# Antibody variants against a molybdopterin synthase sulfur carrier subunit

The binder, an antibody Fv, covers a hydrophobic patch of strands on the molybdopterin synthase sulfur carrier subunit from Planctomycetota, along with nearby loops, a helix arginine and the C-terminal tail. All structures and effects on binding are computed, reflecting a prediction model's judgement of the interface rather than measurements.

Target: MPSTLLFFARARDLAGTDRARLEGPPPATVGELRRVLLDRYPALAPIAPHLLIAVNQAYAQDPDSIPDGAEIAVFPPVSGG

Starting design: VH: EVQLVESGGGLIQPGGSLRLSCAASGLTFSDNPMSWVRQAPGKGLEWVSVLIDELAPFYAGSVKGRFTISRDNSKNTLYLQMNSLRAEDTAVYYCARDAILTGLDVWGQGTTVTVSS VL: DIQMTQSPSSLSASVGDRVTITCRASQSVRNYLNWYQQKPGKAPKLLIYAASNLESGVPSRFSGSGSGTDFTLTISSLQPEDFATYYCQQEVQPIHPTFGPGTKVDIK

The predicted pose of the binder on its target:
């Protein structure tokens, strides 16, 4: 099943959309998802290593698996200071 | 220094409306989510709403459909429009900066909303 | 929704006592658990984020531990300014964070 990508704040601005579909099976892990996102949305490069990823409305870490058909929310890192 | 100042509280009858404001200085809303948290008299903290960005509001179930969170970037001000107010909405309302995964690190001093007939 | 509980609901303690407060989540919140202090008539103040990290300016007598569903805030030697109500908050859900009901620490 396709996964849904939701982009928020600066991640939305850099991706150029607030939502998209990720066709086919999702990447095996959240860590692999970061690479897939950068490949598809090169403008994310300045923040890609630091994106915050939530899978089905809960924050997830790089080793976590991604269920088929998941809702994946992408948030920018919070600016320091 | 970072400061949040709420205003717009008051006494209102059930079914009435109020708009709360949260004016920020020393921070820019576009960089962080902003939240409203309320506290009924003698009770604990209750999350009310978060604005992830101006296009992404989210609400607690108890207020969804009645409250609207928004912001005006030109005024660096967060709003909470409260409609169809009920007695259980009586509380001190705080705005807070959400530093994502590092908690609500800046809080205002609160504004009091009292809903009674 | 993730339900948060705290134990005890209140306690009385003397200056110098070691105080332990627990927080329990209805499902795993990993380490995305924050602690706040609130004194009467004041706004809450962030103490600890991500279960165990002290916010800047928080005295080292405060510590947090735990992961998953069970968390502890410890005050190693209670000071007069520590009499307050303490709240935990899960932040694993970015769009529905929830607070515990609070633990009131009173002077004995």
């Amino acid at each position: 099943m396709p996964s849904t990508l939701l982009f928020f704040a600066r991640a939305r601005d850099l991706a150029g959309t607030d939502r998209a579909r990720l066709e086919g099976p999702p990447p095996a892990t959240v860590g692999e998802l970061r690479r897939v996102l950068l490949d598809r949305y090169p403008a994310l490069a300045p923040i890609a290593p630091h994106l915050l990823i939530a899978v089905n409305q809960a924050y997830a870490q790089d080793p976590d698996s991604i269920p088929d058909g998941a809702e994946i929310a992408v948030f920018p890192p919070v600016s320091g200071g | 220094e970072v400061q949040l100042v709420e205003s717009g509280g008051g006494l209102i009858q059930p079914g009435g409306s109020l708009r709360l404001s949260c004016a920020a200085s020393g921070l820019t809303f576009s960089d962080n989510p902003m939240s409203w948290v309320r506290q009924a008299p003698g009770k604990g903290l209750e999350w009310v709403s978060v604005l992830i960005d101006e296009l992404a509001p989210f609400y607690a179930g108890s207020v969804k459909g009645r409250f609207t969170i928004s912001r005006d970037n030109s005024k660096n001000t967060l709003y909470l429009q409260m409609n169809s107010l009920r007695a259980e909405d009586t509380a001190v309302y705080y705005c807070a900066r959400d530093a994502i995964l590092t908690g609500l690190d800046v809080w205002g001093q609160g504004t009091t909303v009292t809903v009674s007939s | 929704d993730i339900q948060m509980t705290q134990s005890p609901s209140s306690l009385s303690a003397s200056v110098g006592d070691r105080v332990t407060i627990t927080c329990r989540a209805s499902q795993s919140v990993r380490n995305y658990l924050n602690w706040y202090q609130q004194k009467p008539g004041k706004a809450p103040k962030l103490l600890i984020y991500a279960a165990s990290n002290l916010e800047s300016g928080v005295p080292s007598r405060f510590s947090g531990s735990g992961s998953g569903t069970d968390f502890t805030l410890t005050i190693s030697s209670l000071q007069p300014e520590d009499f307050a109500t303490y709240y935990c908050q899960q932040e694993v859900q970015p769009i529905h964070p929830t607070f515990g009901p609070g633990t009131k620490v009173d002077i004995k």

Numbering is sequential along each chain. Binder residues are marked heavy or light; all others belong to the target.

## 1. Heavy A99L

Heavy Ala99, in CDR-H3, only grazes Val78 in the target's tail. With leucine, the variant ranks worse than the starting design, which is kept. The longer side chain lies against Val78 and Gly80, so the contacts do not explain the drop.

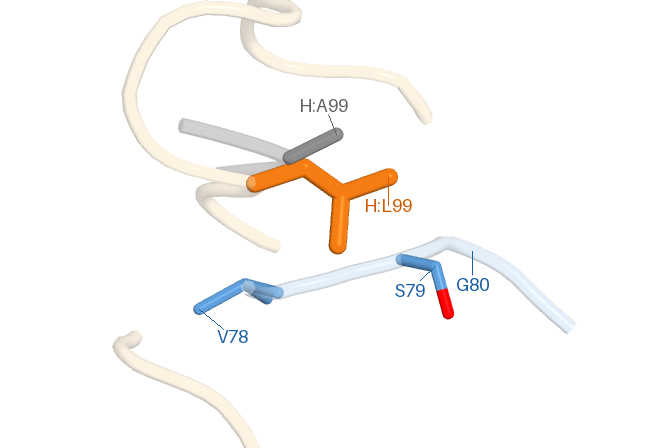
Heavy A99L near Val78, Ser79 and Gly80, with the old side chain gray, the new one orange and target residues blue. Only one of the repeated predictions is pictured each time, with dashes for its possible hydrogen bonds; a bond that most other predictions lack is treated as absent in the text.

## 2. Heavy D53S/L55W/R97E

In CDR-H2, heavy Asp53 hydrogen-bonds to the Ala9 backbone and forms a salt bridge with Arg12, which heavy Leu55 also touches. Heavy Arg97, in CDR-H3, brushes Gly81.

This variant scores far below the start and is dropped. It cannot be placed on the target with confidence. Losing the aspartate's charge is a plausible cause, but the three mutations are not separated.

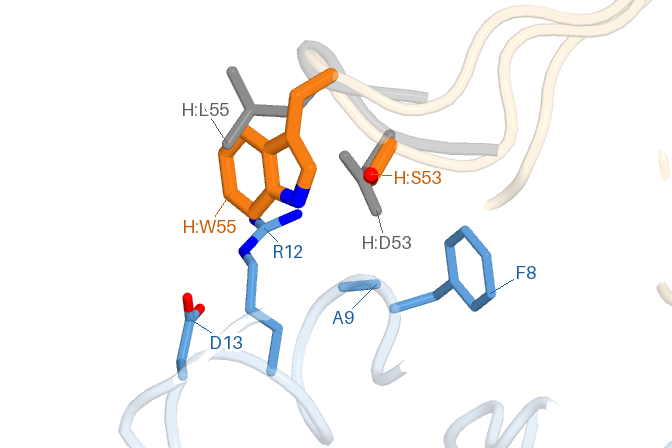
Heavy D53S/L55W laid onto the earlier design's pose, near Phe8, Ala9 and Arg12.

## 3. Heavy I52V/I100L/L101P

Heavy Ile52, in CDR-H2, rests on Phe8 and Phe75. In CDR-H3, heavy Ile100 meets Leu52 and Val78, and heavy Leu101 meets Tyr59.

The combination ranks better and becomes the best design so far. Heavy Val52 keeps both phenylalanines, heavy Leu100 makes only glancing contacts, and heavy Pro101 reaches the target's Leu52 as well as Tyr59. Heavy Glu54 gains a salt bridge to Arg12, while light Tyr32 loses a hydrogen bond to Gln61. Proline may stiffen the loop against the hydrophobic patch, though no single mutation can be credited.

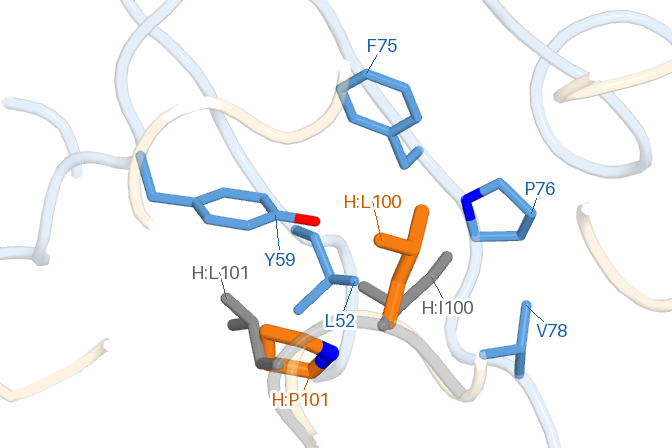
Heavy I100L/L101P beside the target's Leu52, Tyr59, Phe75 and Val78.

## 4. Light P94M

Light Pro94, in CDR-L3, sits against Tyr59 and Phe75. Methionine ranks far worse, so proline stays. The new residue keeps only Tyr59; heavy Phe58 also loses Phe8, and heavy Pro101 loses Leu52. The compact, rigid proline probably supports a loop shape that helps seat both chains.

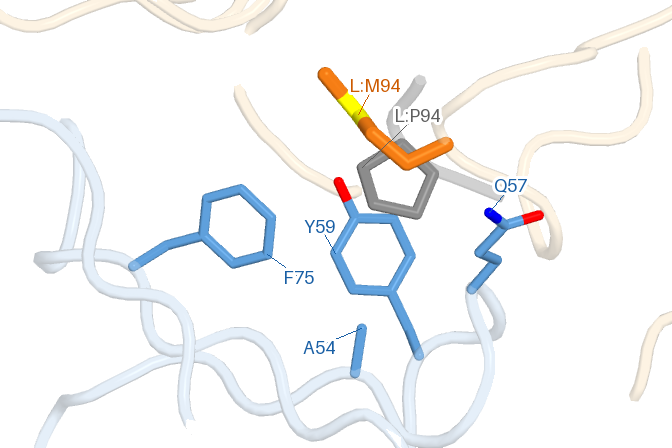
Light P94M among Ala54, Gln57, Tyr59 and Phe75.

## 5. Heavy L55F

Heavy Leu55 leans on Arg12 in the target's helix. The variant scores about level with the best design so far and is not kept. Phenylalanine touches the same arginine, and the heavy Glu54 salt bridge disappears. An aromatic ring seems to offer no net advantage here.

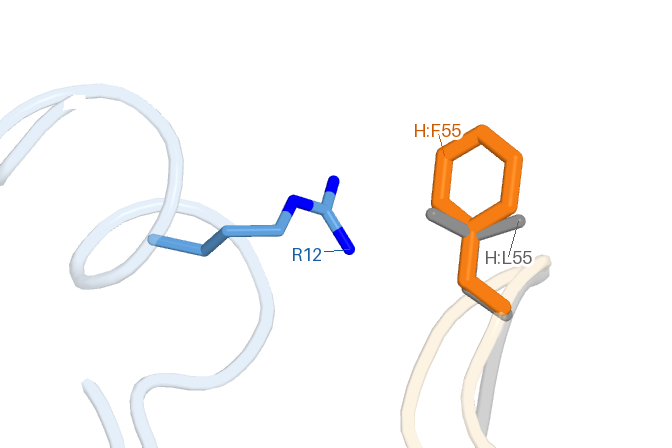
Heavy L55F next to Arg12.

## 6. Light V92F

Light Val92, in CDR-L3, shares a backbone-to-backbone hydrogen bond with Tyr59. Phenylalanine scores above valine and is carried forward. The bond remains, and the residue now also lies against Ala58 and Tyr59. The gain likely comes from burying more surface beside an existing backbone pairing.

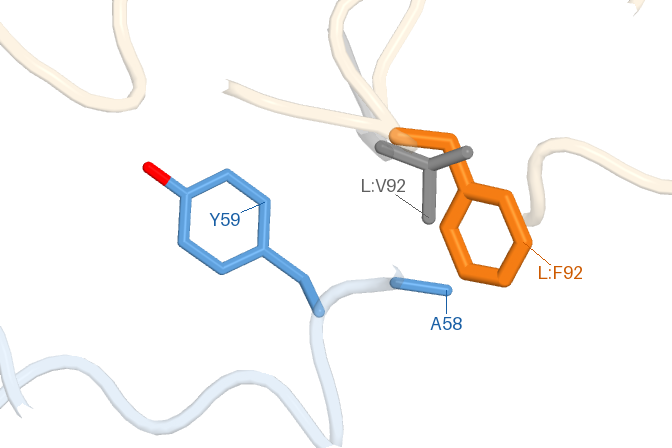
Light V92F beside Ala58 and Tyr59.

## 7. Heavy F58L/R97N and light F92Y

Heavy Phe58, in CDR-H2, contacts Phe8, and heavy Arg97 skims Ser79 and Gly80. Light Phe92 covers Ala58 and Tyr59.

The set ranks far worse and is discarded. Heavy Leu58 has no lasting contact, and heavy Asn97 only brushes the tail. Light Tyr92 keeps Ala58 and the backbone bond but no longer rests on Tyr59. The heavy Glu54 salt bridge goes, while heavy Val2 reaches Gly81. Weaker aromatic packing on both chains may account for the drop.

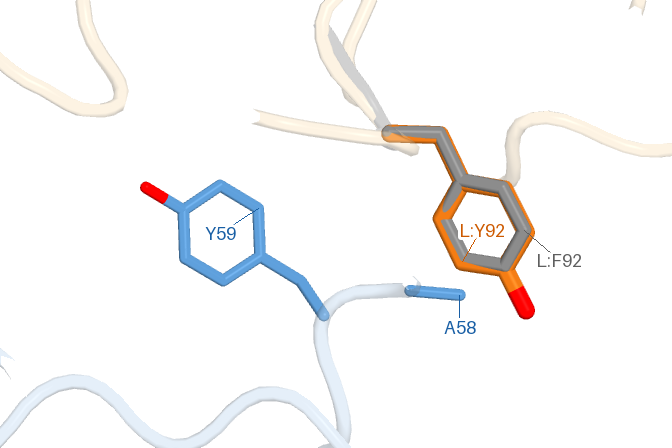
Light F92Y beside Ala58 and Tyr59.

## 8. Heavy E54L

Heavy Glu54 pairs its charge with Arg12. Leucine scores below the best design so far, and glutamate is retained. Heavy Leu54 finds no steady partner, heavy Leu55 leaves Arg12, and heavy Phe58 leaves Phe8. Since variant 5 loses the salt bridge without a net cost, the wider loosening of CDR-H2 may matter more than the bridge alone.

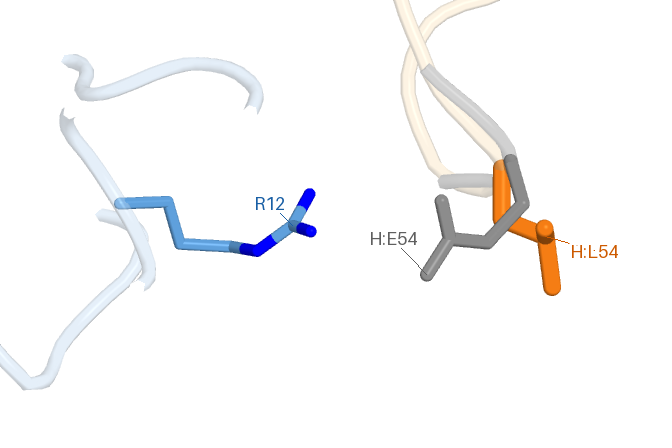
Heavy E54L near Arg12.

## 9. Heavy L55R and light E91N/I95F

Heavy Leu55 touches Arg12. In CDR-L3, light Glu91 grazes Tyr59 and light Ile95 rests on Gln57.

Together the mutations rank better, and all three are kept. Heavy Arg55 forms a salt bridge with Asp18 while staying against Arg12, despite their like charges. Light Phe95 meets Phe8 and Phe75, and light Asn91 remains marginal. Heavy Leu100 gains a backbone hydrogen bond with Val78 and heavy Arg97 settles on Gly80, although heavy Val52 loses Phe75. The new charge pair and the aromatic cluster are both plausible contributors.

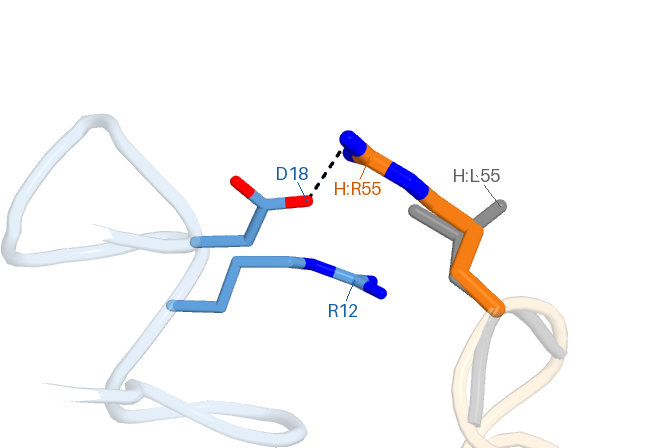
Heavy L55R with Arg12 and Asp18.

## 10. Light Y32R

Light Tyr32, in CDR-L1, lies against Tyr59. Arginine ranks about the same, so tyrosine stays. The Tyr59 contact survives, while heavy Arg97 slips off Gly80. Arginine's long side chain can apparently stand in for the ring.

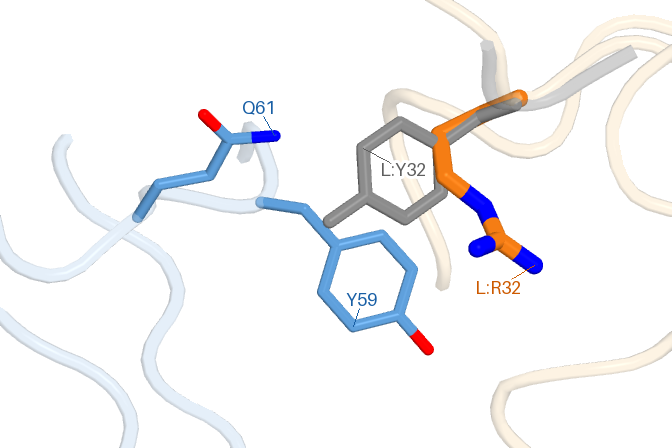
Light Y32R near Tyr59 and Gln61.

## 11. Heavy D31E

Heavy Asp31, in CDR-H1, has only faint contact with Val78. The ranking is essentially unchanged, and the mutation is not adopted. Glutamate is just as peripheral, which probably explains why its extra length matters little.

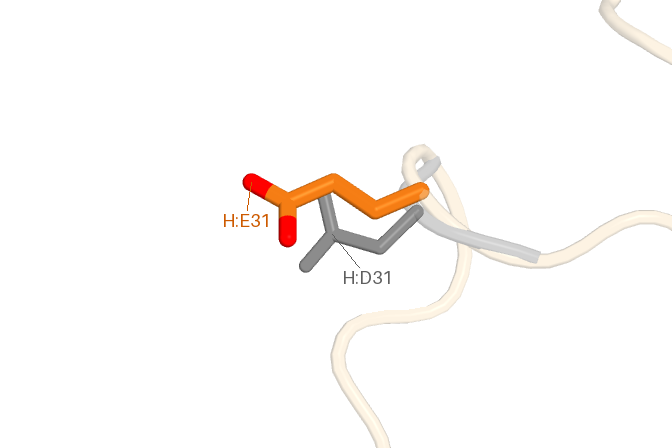
Heavy D31E, with no target residue close enough to be drawn.

## 12. Heavy R55L/L100I and light F92N

Heavy Arg55 bridges to Asp18 and touches Arg12. Heavy Leu100 contacts Phe75 and the Val78 backbone, and light Phe92 covers Ala58 and Tyr59.

This variant scores below the best design so far and is set aside. Heavy Ile100 preserves both contacts, but heavy Leu55 keeps only Arg12, and light Asn92 only its backbone bond. Also lost are the heavy Glu54 salt bridge and the packing of heavy Pro101 with Tyr59 and light Arg30 with Gln61. Removing the light-chain ring probably contributes, given variant 6, and losing the Asp18 pairing may too.

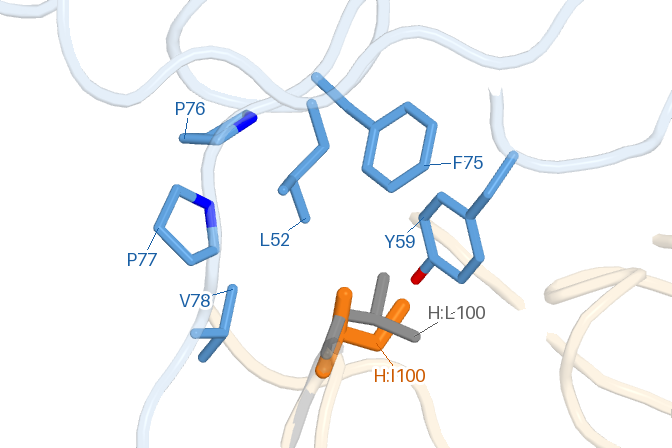
Heavy L100I among the target's Leu52, Tyr59, Phe75 and Val78.

## 13. Heavy R97Y

Heavy Arg97 rests against Gly80 in the tail. Tyrosine scores on a par with it and is not carried forward. It makes no stable contact, but heavy Asp105 takes up Gly80 and hydrogen-bonds to the Gly81 backbone, while heavy Leu100 presses against Val78. The tail seems able to find other partners.

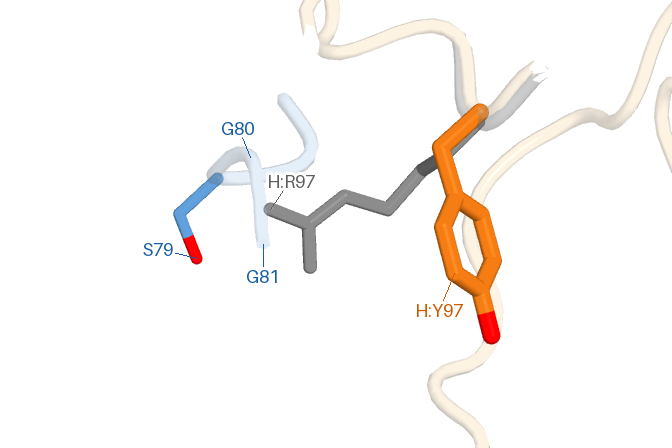
Heavy R97Y near Ser79, Gly80 and Gly81.

## 14. Heavy D98R and light R30L/Y32F

Heavy Asp98, in CDR-H3, has no consistent target contact. In CDR-L1, light Arg30 hydrogen-bonds to Gln61 and forms a salt bridge with Asp64, while light Tyr32 touches Tyr59.

The result ranks far worse, and nothing is kept. Light Leu30 still touches Gln61 but loses both polar links; light Phe32 retains Tyr59. Light Phe95 gains Gln57 and Ala73, but heavy Arg55, heavy Phe58 and heavy Pro101 lose their packing with Arg12, Phe8 and Tyr59, respectively. The missing polar links, or the charge reversal within CDR-H3, could be responsible.

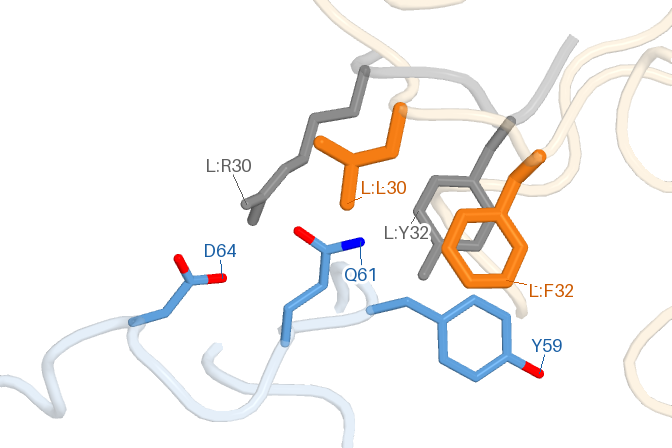
Light R30L/Y32F with Tyr59, Gln61 and Asp64.

## 15. Heavy D105S and light R30K/P94F

Heavy Asp105 skims Gly80, light Arg30 engages Gln61 and Asp64, and light Pro94 sits on Tyr59.

Scoring far below the best design so far, this variant is dropped. Heavy Ser105 loses touch with the target, and light Lys30 keeps only the salt bridge. Light Phe94 reaches Ala54, Tyr59 and Phe75, but light Phe95 trades Phe75 for Gln57. Heavy Arg97 loses Gly80, and heavy Leu100 its bond to Val78. As in variant 4, replacing the proline may unsettle the interface, though it is not isolated here.

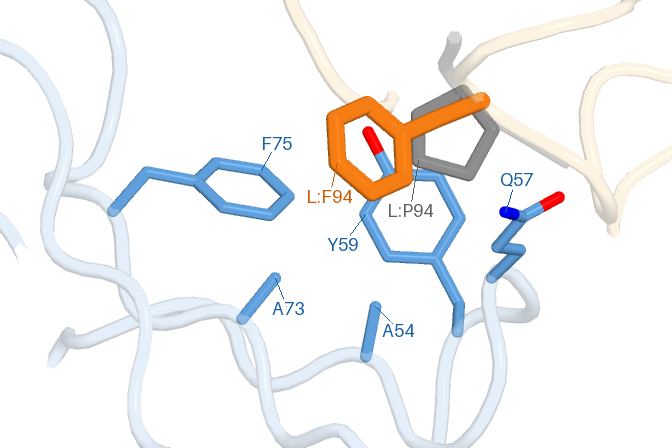
Light P94F among Ala54, Gln57, Tyr59, Ala73 and Phe75.

## 16. Heavy V52I

Heavy Val52 touches Phe8. Restoring the original isoleucine ranks about equally, and valine stays. The Phe8 contact persists; heavy Ala99 gains Val78, light Phe95 gains Ala73, and heavy Arg97 loses Gly80. Either branched side chain appears to fit.

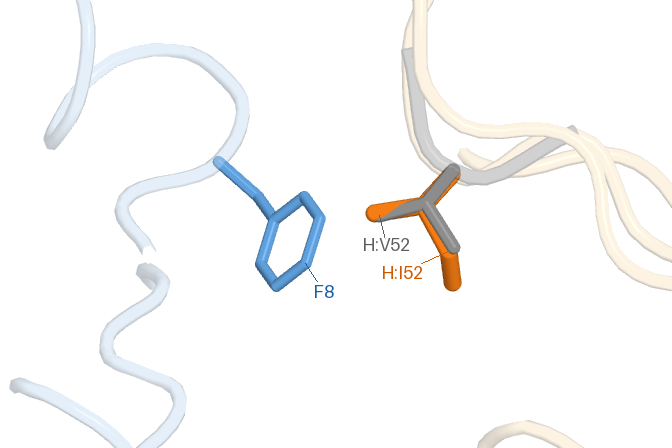
Heavy V52I beside Phe8.

## What the predictions favor

The best design overall is variant 9, which ranks far better than the start and has a confidently predicted interface. It carries heavy I52V/L55R/I100L/L101P and light E91N/V92F/I95F.

Final design: VH: EVQLVESGGGLIQPGGSLRLSCAASGLTFSDNPMSWVRQAPGKGLEWVSVLVDERAPFYAGSVKGRFTISRDNSKNTLYLQMNSLRAEDTAVYYCARDALPTGLDVWGQGTTVTVSS VL: DIQMTQSPSSLSASVGDRVTITCRASQSVRNYLNWYQQKPGKAPKLLIYAASNLESGVPSRFSGSGSGTDFTLTISSLQPEDFATYYCQQNFQPFHPTFGPGTKVDIK

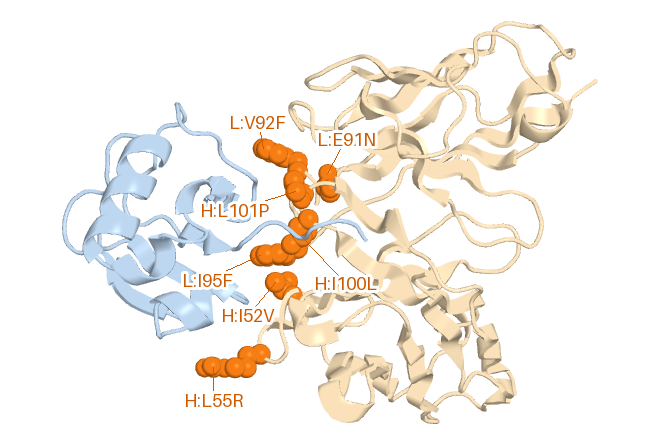
The final complex, with the target pale blue, the binder pale orange and side chains that differ from the start as orange spheres.

The predictions favor hydrophobic cover over the target's Phe8, Leu52, Tyr59 and Phe75. Single mutations give the clearest support to phenylalanine at light 92 and proline at light 94, both against Tyr59. Phenylalanines at heavy 58 and light 95 and proline at heavy 101 also appear suitable, on evidence from combined mutations. Heavy 52 accepts valine or isoleucine, and backbone bonds join light 92 to Tyr59 and heavy 100 to Val78.

Around that patch, the predictions favor complementary charges: heavy Asp53 and heavy Glu54 facing Arg12, heavy Arg55 facing Asp18, and light Arg30 facing Asp64 and Gln61. Among these, only the glutamate is tested alone.

Heavy D31E, heavy R97Y and light Y32R are tolerated without gain. The changes to avoid are leucine at heavy 99, bulky replacements for light Pro94, and combinations that strip away aromatic contacts or charge pairs, even when new contacts appear elsewhere.